# Shaping a minibinder against a plasmid stabilization system protein

A phenylalanine presents its aromatic ring from one helix of the target, a plasmid stabilization system protein from Hyphomicrobiales. The site around it spans helices and a short stretch of strand, mixing hydrophobic side chains with charged ones. The binder is a 67-residue miniprotein.

Target sequence, possibly one domain of the protein: MQQLPVYYLREALSDIENIFAYVLKQSQSAVVAIRFVERIYNRCEKIGNAPSGGVKRDDLAQGIRLVPFEKTAVILYRIENQTVQITNIFAGGRDYAAILRHKENDDPV

Starting binder: MAARRILSPEEIRRLEERIESAENEEELDRLMIEIVQTVDPSQISILLQAFFRRKQFLKKRERRRRQ

This is the structural model for those sequences.
Amino acid sequence: MQQLPVYYLREALSDIENIFAYVLKQSQSAVVAIRFVERIYNRCEKIGNAPSGGVKRDDLAQGIRLVPFEKTAVILYRIENQTVQITNIFAGGRDYAAILRHKENDDPV
Amino acid sequence: MAARRILSPEEIRRLEERIESAENEEELDRLMIEIVQTVDPSQISILLQAFFRRKQFLKKRERRRRQ
């Protein structure tokens, strides 16, 4: 299995920031929030070691794959140009299917 | 309750340079804790990216030194 480099799309970086802010608020601990985001990045890097291992979710968006993370979170990615591109990270039981359908209907002008 | 503040672009650049210059994970973690306690959350995202890049670099360097 070929290892692929891992890249983060703008939305995935924004998701990480939002998760950081949420964990920081809930835990009242910079250490807890920093460690959680570090674990997110580590899991994303591991996708590059076995890129075909995620569950295909073309129903959410064409070419999208999903891996679970820490019970209630999911990492979405695509394999494109022999790279892993992290597209979104959803945590806390969010309805990511509804979120993704809304983005699909909002075409940029 | 301590107020977090909005930093100037020069202050942000200086923090990015400090992050990129950290020599080990402990130093990097201490710096990021300070940043989280003093900087407005709206400006954290750029610093988180620098933090993660430096952390990955330090982890890779540490693995090489142990091998």
């Amino acid at each position: 299995m070929q290892q692929l480099p891992v890249y983060y799309l703008r939305e995935a970086l924004s998701d990480i920031e939002n998760i950081f802010a949420y964990v920081l608020k809930q835990s009242q601990s910079a250490v807890v929030a920093i460690r959680f985001v570090e674990r997110i990045y580590n899991r994303c890097e591991k996708i590059g070691n076995a890129p075909s291992g995620g569950v295909k979710r073309d129903d959410l968006a064409q070419g999208i794959r999903l891996v679970p993370f820490e019970k209630t979170a999911v990492i979405l990615y695509r394999i494109e140009n022999q790279t892993v591109q992290i597209t979104n990270i959803f945590a806390g039981g969010r309805d990511y299917a509804a979120i993704l359908r809304h983005k699909e209907n909002d075409d940029p002008v | 309750m301590a107020a977090r503040r909005i930093l100037s672009p020069e202050e942000i650049r200086r923090l990015e340079e400090r992050i990129e210059s950290a020599e080990n994970e402990e130093e990097l973690d201490r710096l990021m804790i300070e940043i989280v306690q003093t900087v407005d959350p709206s400006q954290i995202s750029i610093l988180l990216q620098a933090f993660f890049r430096r952390k990955q670099f330090l982890k890779k360097r540490e693995r090489r030194r142990r091998q």

Nothing here has been tested at the bench: all structures and effects on binding are computed. Each round changes the binder and compares the result with the running best, initially the starting design.

## Round 1: p.Leu48Glu

Leu48, in the binder's third helix, rests against target Phe20. With glutamate here, the design is expected to be a much weaker binder and is set aside. It has no reliable modelled pose, but the likely problem is that a carboxylate must give up water to sit beside a ring offering little in return.

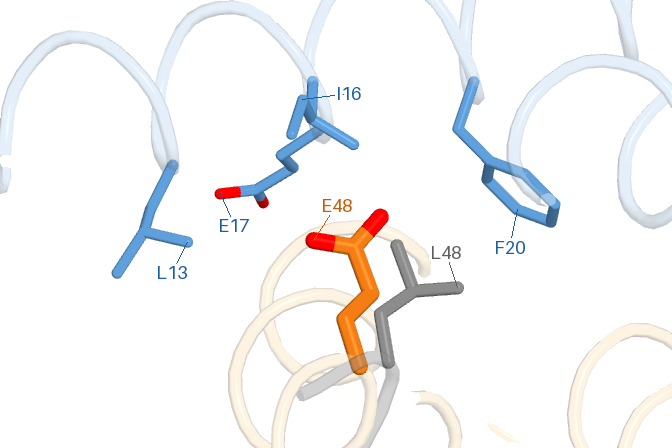
The p.Leu48Glu variant is laid onto the earlier pose near target Leu13, Ile16, Glu17 and Phe20, with the old side chain gray, the new one orange and target residues blue. In every panel, a dashed line is a polar contact in that particular model; the description keeps to bonds found in a majority of the models.

## Round 2: p.Lys59Asp

Farther along that helix, binder Lys59 forms a salt bridge with target Glu38. Aspartate is predicted to be harmful, so lysine stays. The variant's placement is uncertain, though reversing the charge presumably turns attraction to Glu38 into repulsion.

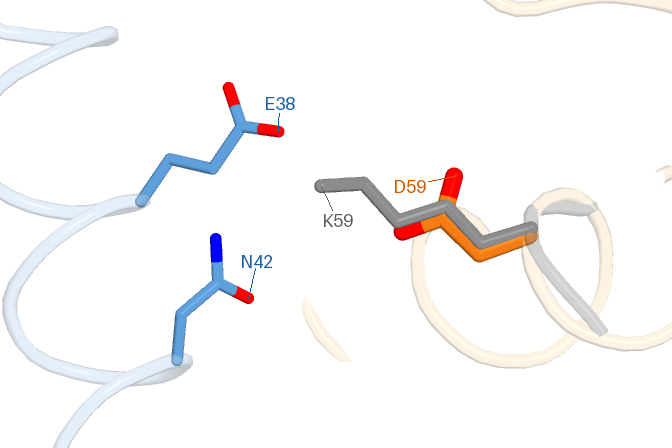
The p.Lys59Asp variant is laid onto the earlier pose beside target Glu38 and Asn42.

## Round 3: p.Phe51Leu

The ring of binder Phe51, also in the third helix, lies against target Ile34. The leucine variant is expected to be a weaker binder and is dropped. No dependable pose emerges. Leucine is hydrophobic too, so the loss may reflect its smaller size or the missing flat ring.

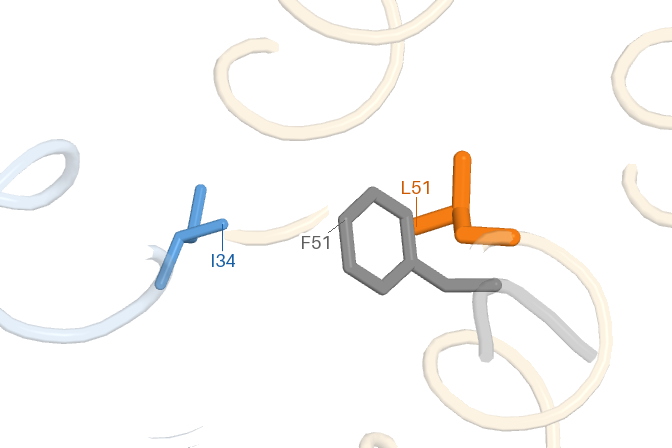
The change p.Phe51Leu is shown with target Ile34.

## Round 4: p.Phe52Tyr

Next door, binder Phe52 contacts target Tyr41 and Glu45. Adding a hydroxyl is predicted to be helpful, and this design becomes the running best. Tyr52 keeps the same partners, so the contacts do not explain the gain. Plausibly, a ring with a polar tip suits this partly polar patch.

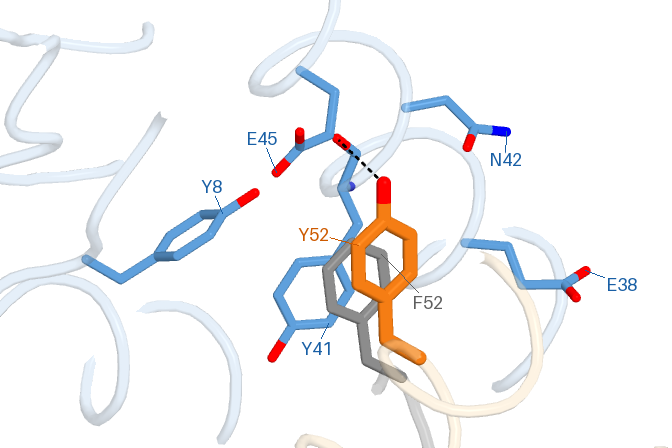
The change p.Phe52Tyr is shown among target Tyr8, Glu38, Tyr41, Asn42 and Glu45.

## Round 5: p.Pro41Lys

Binder Pro41, in the loop before the third helix, only grazes target Glu17. Lysine is predicted to be harmful and is not kept. It brushes target Glu17 and Ala21 without forming a salt bridge. The cause is unclear, although a long, charged side chain may carry a cost that such light contact cannot repay.

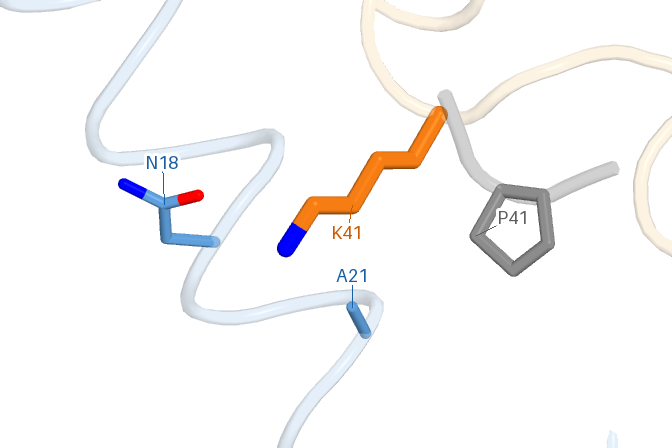
The change p.Pro41Lys is shown near target Asn18 and Ala21.

## Round 6: p.Ile44Arg

Early in the third helix, binder Ile44 presses against target Phe20. A much weaker binder is expected with arginine, so the running best stands. The complex cannot be modelled with confidence. Arginine can stack on aromatic rings, but here its length and charge probably disrupt a compact hydrophobic contact.

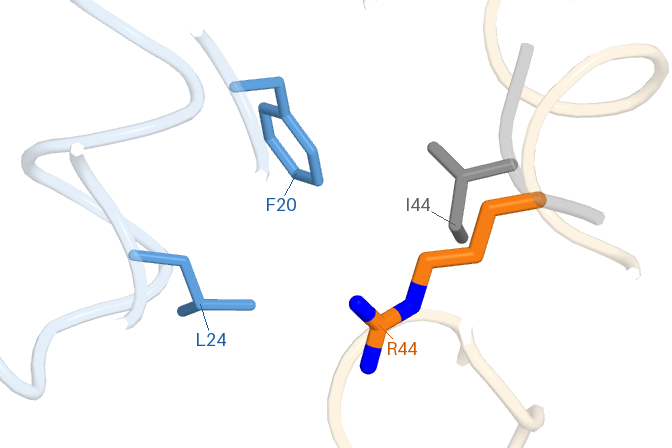
The change p.Ile44Arg is shown with target Phe20 and Leu24.

## Round 7: p.Gln49Asn

Binder Gln49 reaches from the third helix to target Leu13. Shortening it to asparagine is predicted to be very harmful, and the change is discarded. With no trustworthy pose, the reason is tentative: asparagine offers less nonpolar surface and is less favorable in a helix.

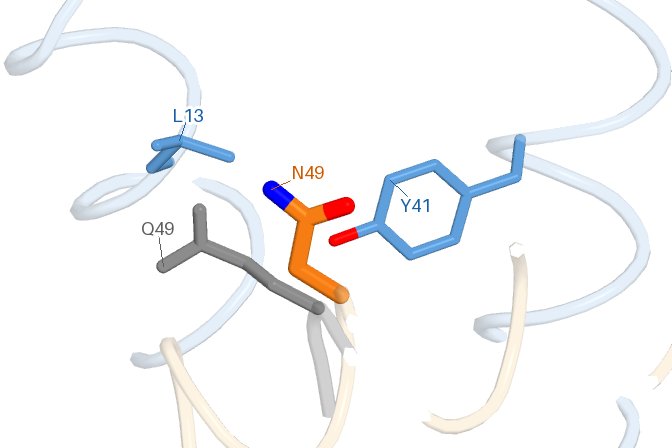
The change p.Gln49Asn is shown with target Leu13 and Tyr41.

## Round 8: p.Met32Phe

From the binder's second helix, Met32 meets target Ile34. The phenylalanine variant is expected to be a far weaker binder and goes no further. Its position on the target is unresolved. A rigid ring may simply not fit where flexible methionine does.

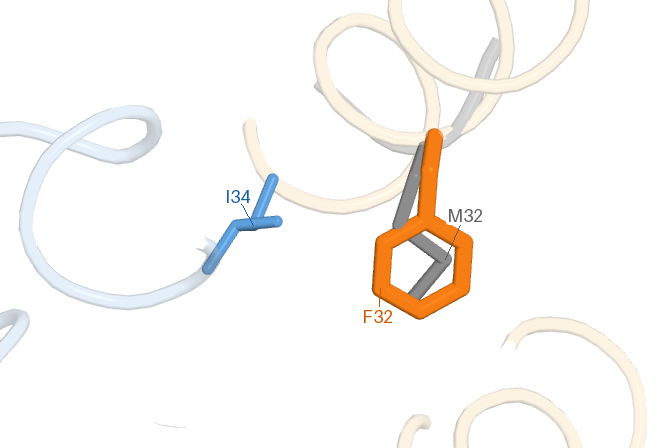
The change p.Met32Phe is shown with target Ile34.

## Round 9: p.Met32Leu, p.Leu48Ala and p.Phe51Met

In the running best, binder Met32 touches target Ile34, binder Leu48 touches target Phe20, and binder Phe51 touches target Ile34 and Glu38. Replacing all three is predicted to be strongly harmful, and none is retained. Again there is no credible pose. The hydrophobic surface probably becomes too small or wrongly shaped, but no single change can be blamed.

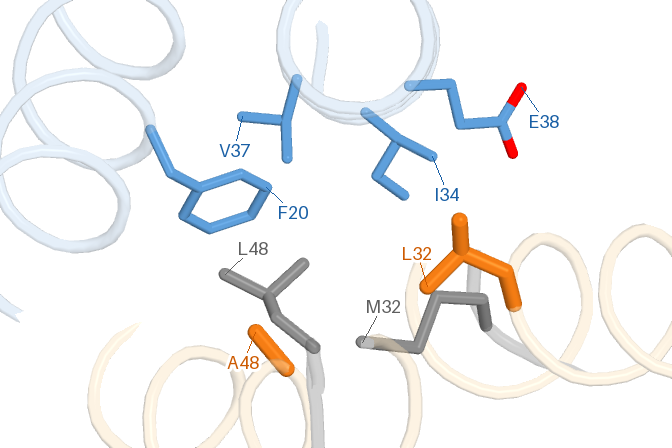
The changes p.Leu48Ala and p.Met32Leu are shown with target Phe20, Ile34, Val37 and Glu38.

## Round 10: p.Arg4Met, p.Asp29Glu and p.Ile44Val

Binder Arg4, in the opening loop, skims target Leu24. Binder Asp29, in the second helix, makes a salt bridge with target Arg35, while binder Ile44 contacts target Phe20. Together the changes are predicted to be harmless but no improvement, so the running best stays.

Met4 has no lasting target contact, whereas Glu29 and Val44 keep their predecessors' partners. Binder Leu48 gains target Val37, and binder Gln56 loses a hydrogen bond to target Asn42. Preserving the charge at 29 and the hydrophobicity at 44 likely limits the effect, though opposing effects could also cancel.

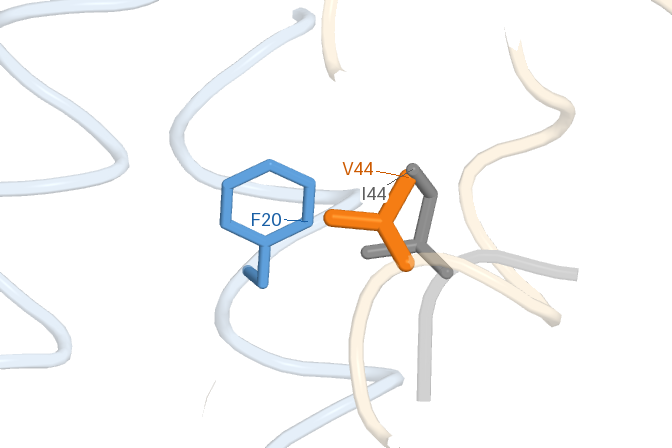
The change p.Ile44Val is shown with target Phe20.

## Round 11: p.Pro41Gln

Binder Pro41 still makes only glancing contact with target Glu17. With glutamine, the design is expected to be neither a stronger nor a weaker binder, and proline remains. Gln41 just reaches target Ala21, and binder Glu25 now lies near the like-charged target Glu38. Since glutamine is tolerated, losing proline is unlikely to be the whole explanation for round 5.

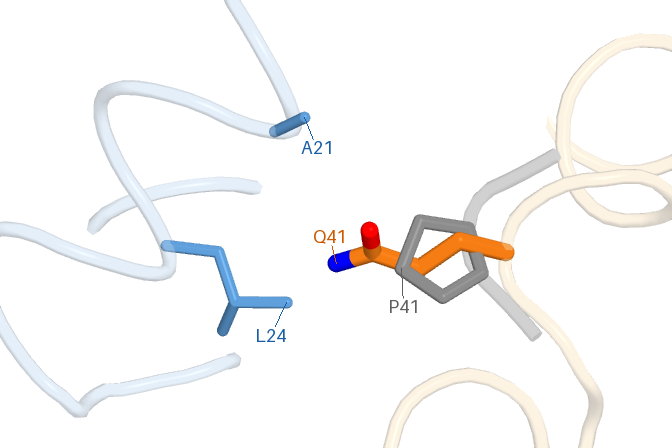
The change p.Pro41Gln is shown near target Ala21 and Leu24.

## Round 12: p.Ser45Gly

Binder Ser45, in the third helix, sits against target Glu17. The glycine variant is expected to be a stronger binder and takes over as the running best, carrying Tyr52 with it.

Gly45 hardly touches Glu17, and binder Gln56 loses its hydrogen bond to target Asn42, so the contacts do not account for the improvement. Glycine usually destabilizes helices, but removing a side chain might let this one approach the target more closely.

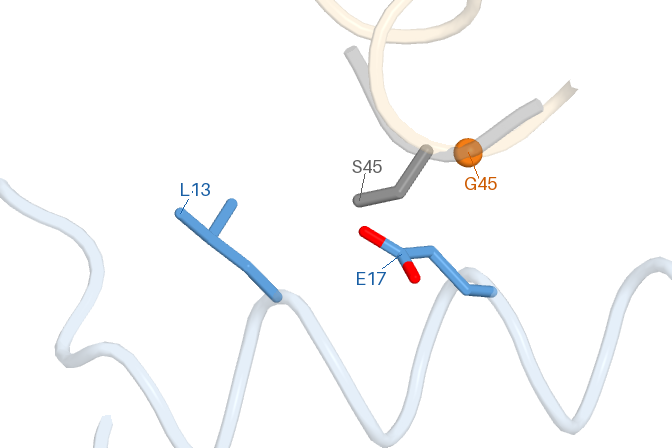
The change p.Ser45Gly is shown with target Leu13 and Glu17.

## Round 13: p.Pro41Gln, p.Ile44Leu and p.Gln49Leu

Binder Pro41 now grazes target Leu24, and binder Ile44 remains against target Phe20. Binder Gln49 has only faint contact with target Tyr8, Leu13 and Tyr41. The triple variant is expected to be a much stronger binder, and all three changes enter the running best.

Gln41 settles against target Glu17 and Ala21 and hydrogen bonds to target Asn18. Leu44 keeps the Phe20 contact, while Leu49 nestles against target Tyr8 and Tyr41. The backbone of binder Gly45 gains hydrogen bonds to target Glu17 and Tyr41. Binder Leu48 picks up target Ile34, and binder Val36 loses target Leu24 and Ala30.

The pattern suggests a better-seated third helix, with leucine's nonpolar surface suiting the target's tyrosines. Credit belongs to the set: Gln41 alone made no predicted difference in the earlier background, and neither leucine is tried separately.

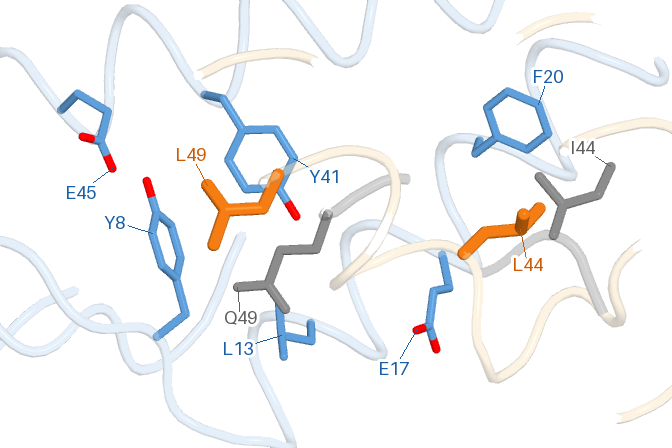
The changes p.Gln49Leu and p.Ile44Leu are shown with target Tyr8, Leu13, Glu17, Phe20, Tyr41 and Glu45.

## Round 14: p.Asp29Gln

Binder Asp29 pairs with target Arg35 but also lies near the negative target Glu38. Glutamine is predicted to be harmless, with no gain, and is not adopted. It lightly touches target Val31 and Ile34. Binder Ile33 loses target Val31, and binder Lys55 is no longer close to the positive Arg35. Losing attraction and repulsion together may roughly balance out.

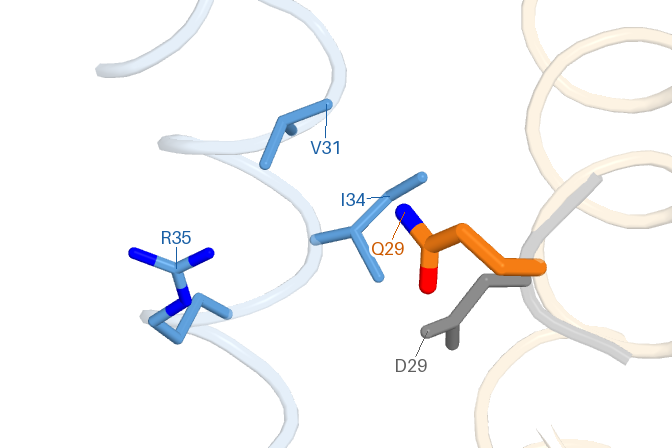
The change p.Asp29Gln is shown with target Val31, Ile34 and Arg35.

## Round 15: p.Ala2Pro

Near the binder's N terminus, the loop residue Ala2 has no persistent target contact. Proline is predicted to be neither helpful nor harmful, leaving the running best unchanged. It makes no steady contact either, which probably explains the indifference.

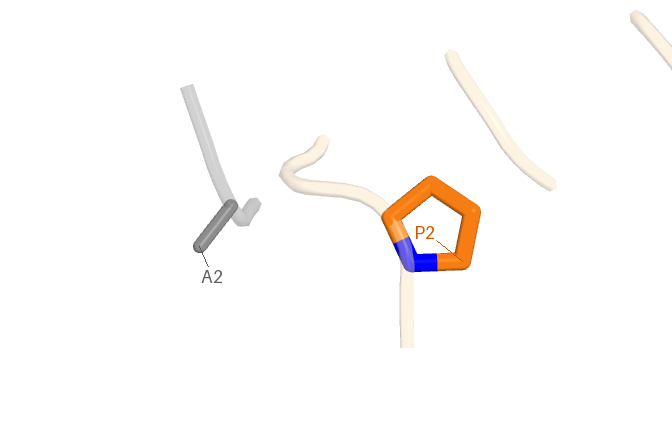
For p.Ala2Pro, the old binder is laid onto the new pose, with no target residue close enough to draw.

## Round 16: p.Ile33Leu

Binder Ile33, in the second helix, leans on target Val31. An about equally strong binder is expected with leucine, so isoleucine stays. Leu33 contacts target Ala30, Val31 and Ile34. Either isomer seems to serve this hydrophobic patch, and touching more residues need not improve a design.

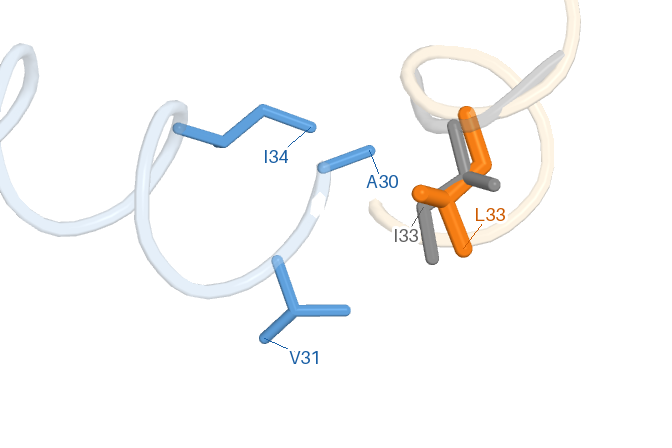
The change p.Ile33Leu is shown with target Ala30, Val31 and Ile34.

## The final design

The overall best is the round 13 design, carrying p.Pro41Gln, p.Ile44Leu, p.Ser45Gly, p.Gln49Leu and p.Phe52Tyr. Its interface is modelled with confidence, and it is expected to be a far stronger binder than the start.

Final binder: MAARRILSPEEIRRLEERIESAENEEELDRLMIEIVQTVDQSQLGILLLAFYRRKQFLKKRERRRRQ

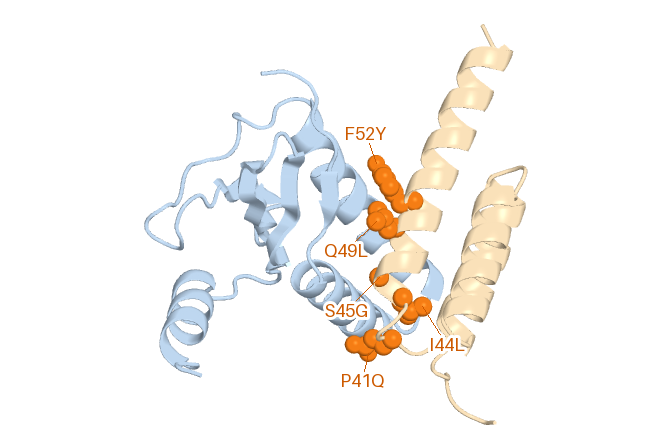
The whole final complex is shown with the target pale blue, the binder pale orange and the side chains that differ from the start as orange spheres.

## What this target wants from a binder

The predictions favor a well-fitted hydrophobic center over target Phe20, Ile34 and Val37. Binder positions 44 and 48 suit aliphatic side chains, both leucine in the final design, supported by Val36. Around target Ile34, the preference is for binder Met32 and Phe51, while position 33 accepts isoleucine or leucine against target Val31.

Near the target's tyrosines, the models favor binder Tyr52, which in the final complex contacts target Tyr41 and hydrogen bonds to target Asn42. Glycine is preferred to serine at binder position 45, where the backbone ends up bonding to the target. Binder Gln41, Leu44 and Leu49 are favored as a combination.

At the rim, positive binder residues face the target's acids: Lys55 pairs with target Glu38, and Arg53 pairs with target Glu45 and hydrogen bonds to the backbone of target Val6. Neither is varied, so their importance is inferred. Binder positions 2 and 29 look more forgiving.

The predictions argue against charge at binder positions 44 and 48, lysine at 41 and aspartate at 59, although the Lys59 salt bridge is not among the final contacts. They also disfavor asparagine at 49, phenylalanine at 32 and leucine at 51, suggesting that size and shape matter here as well as polarity.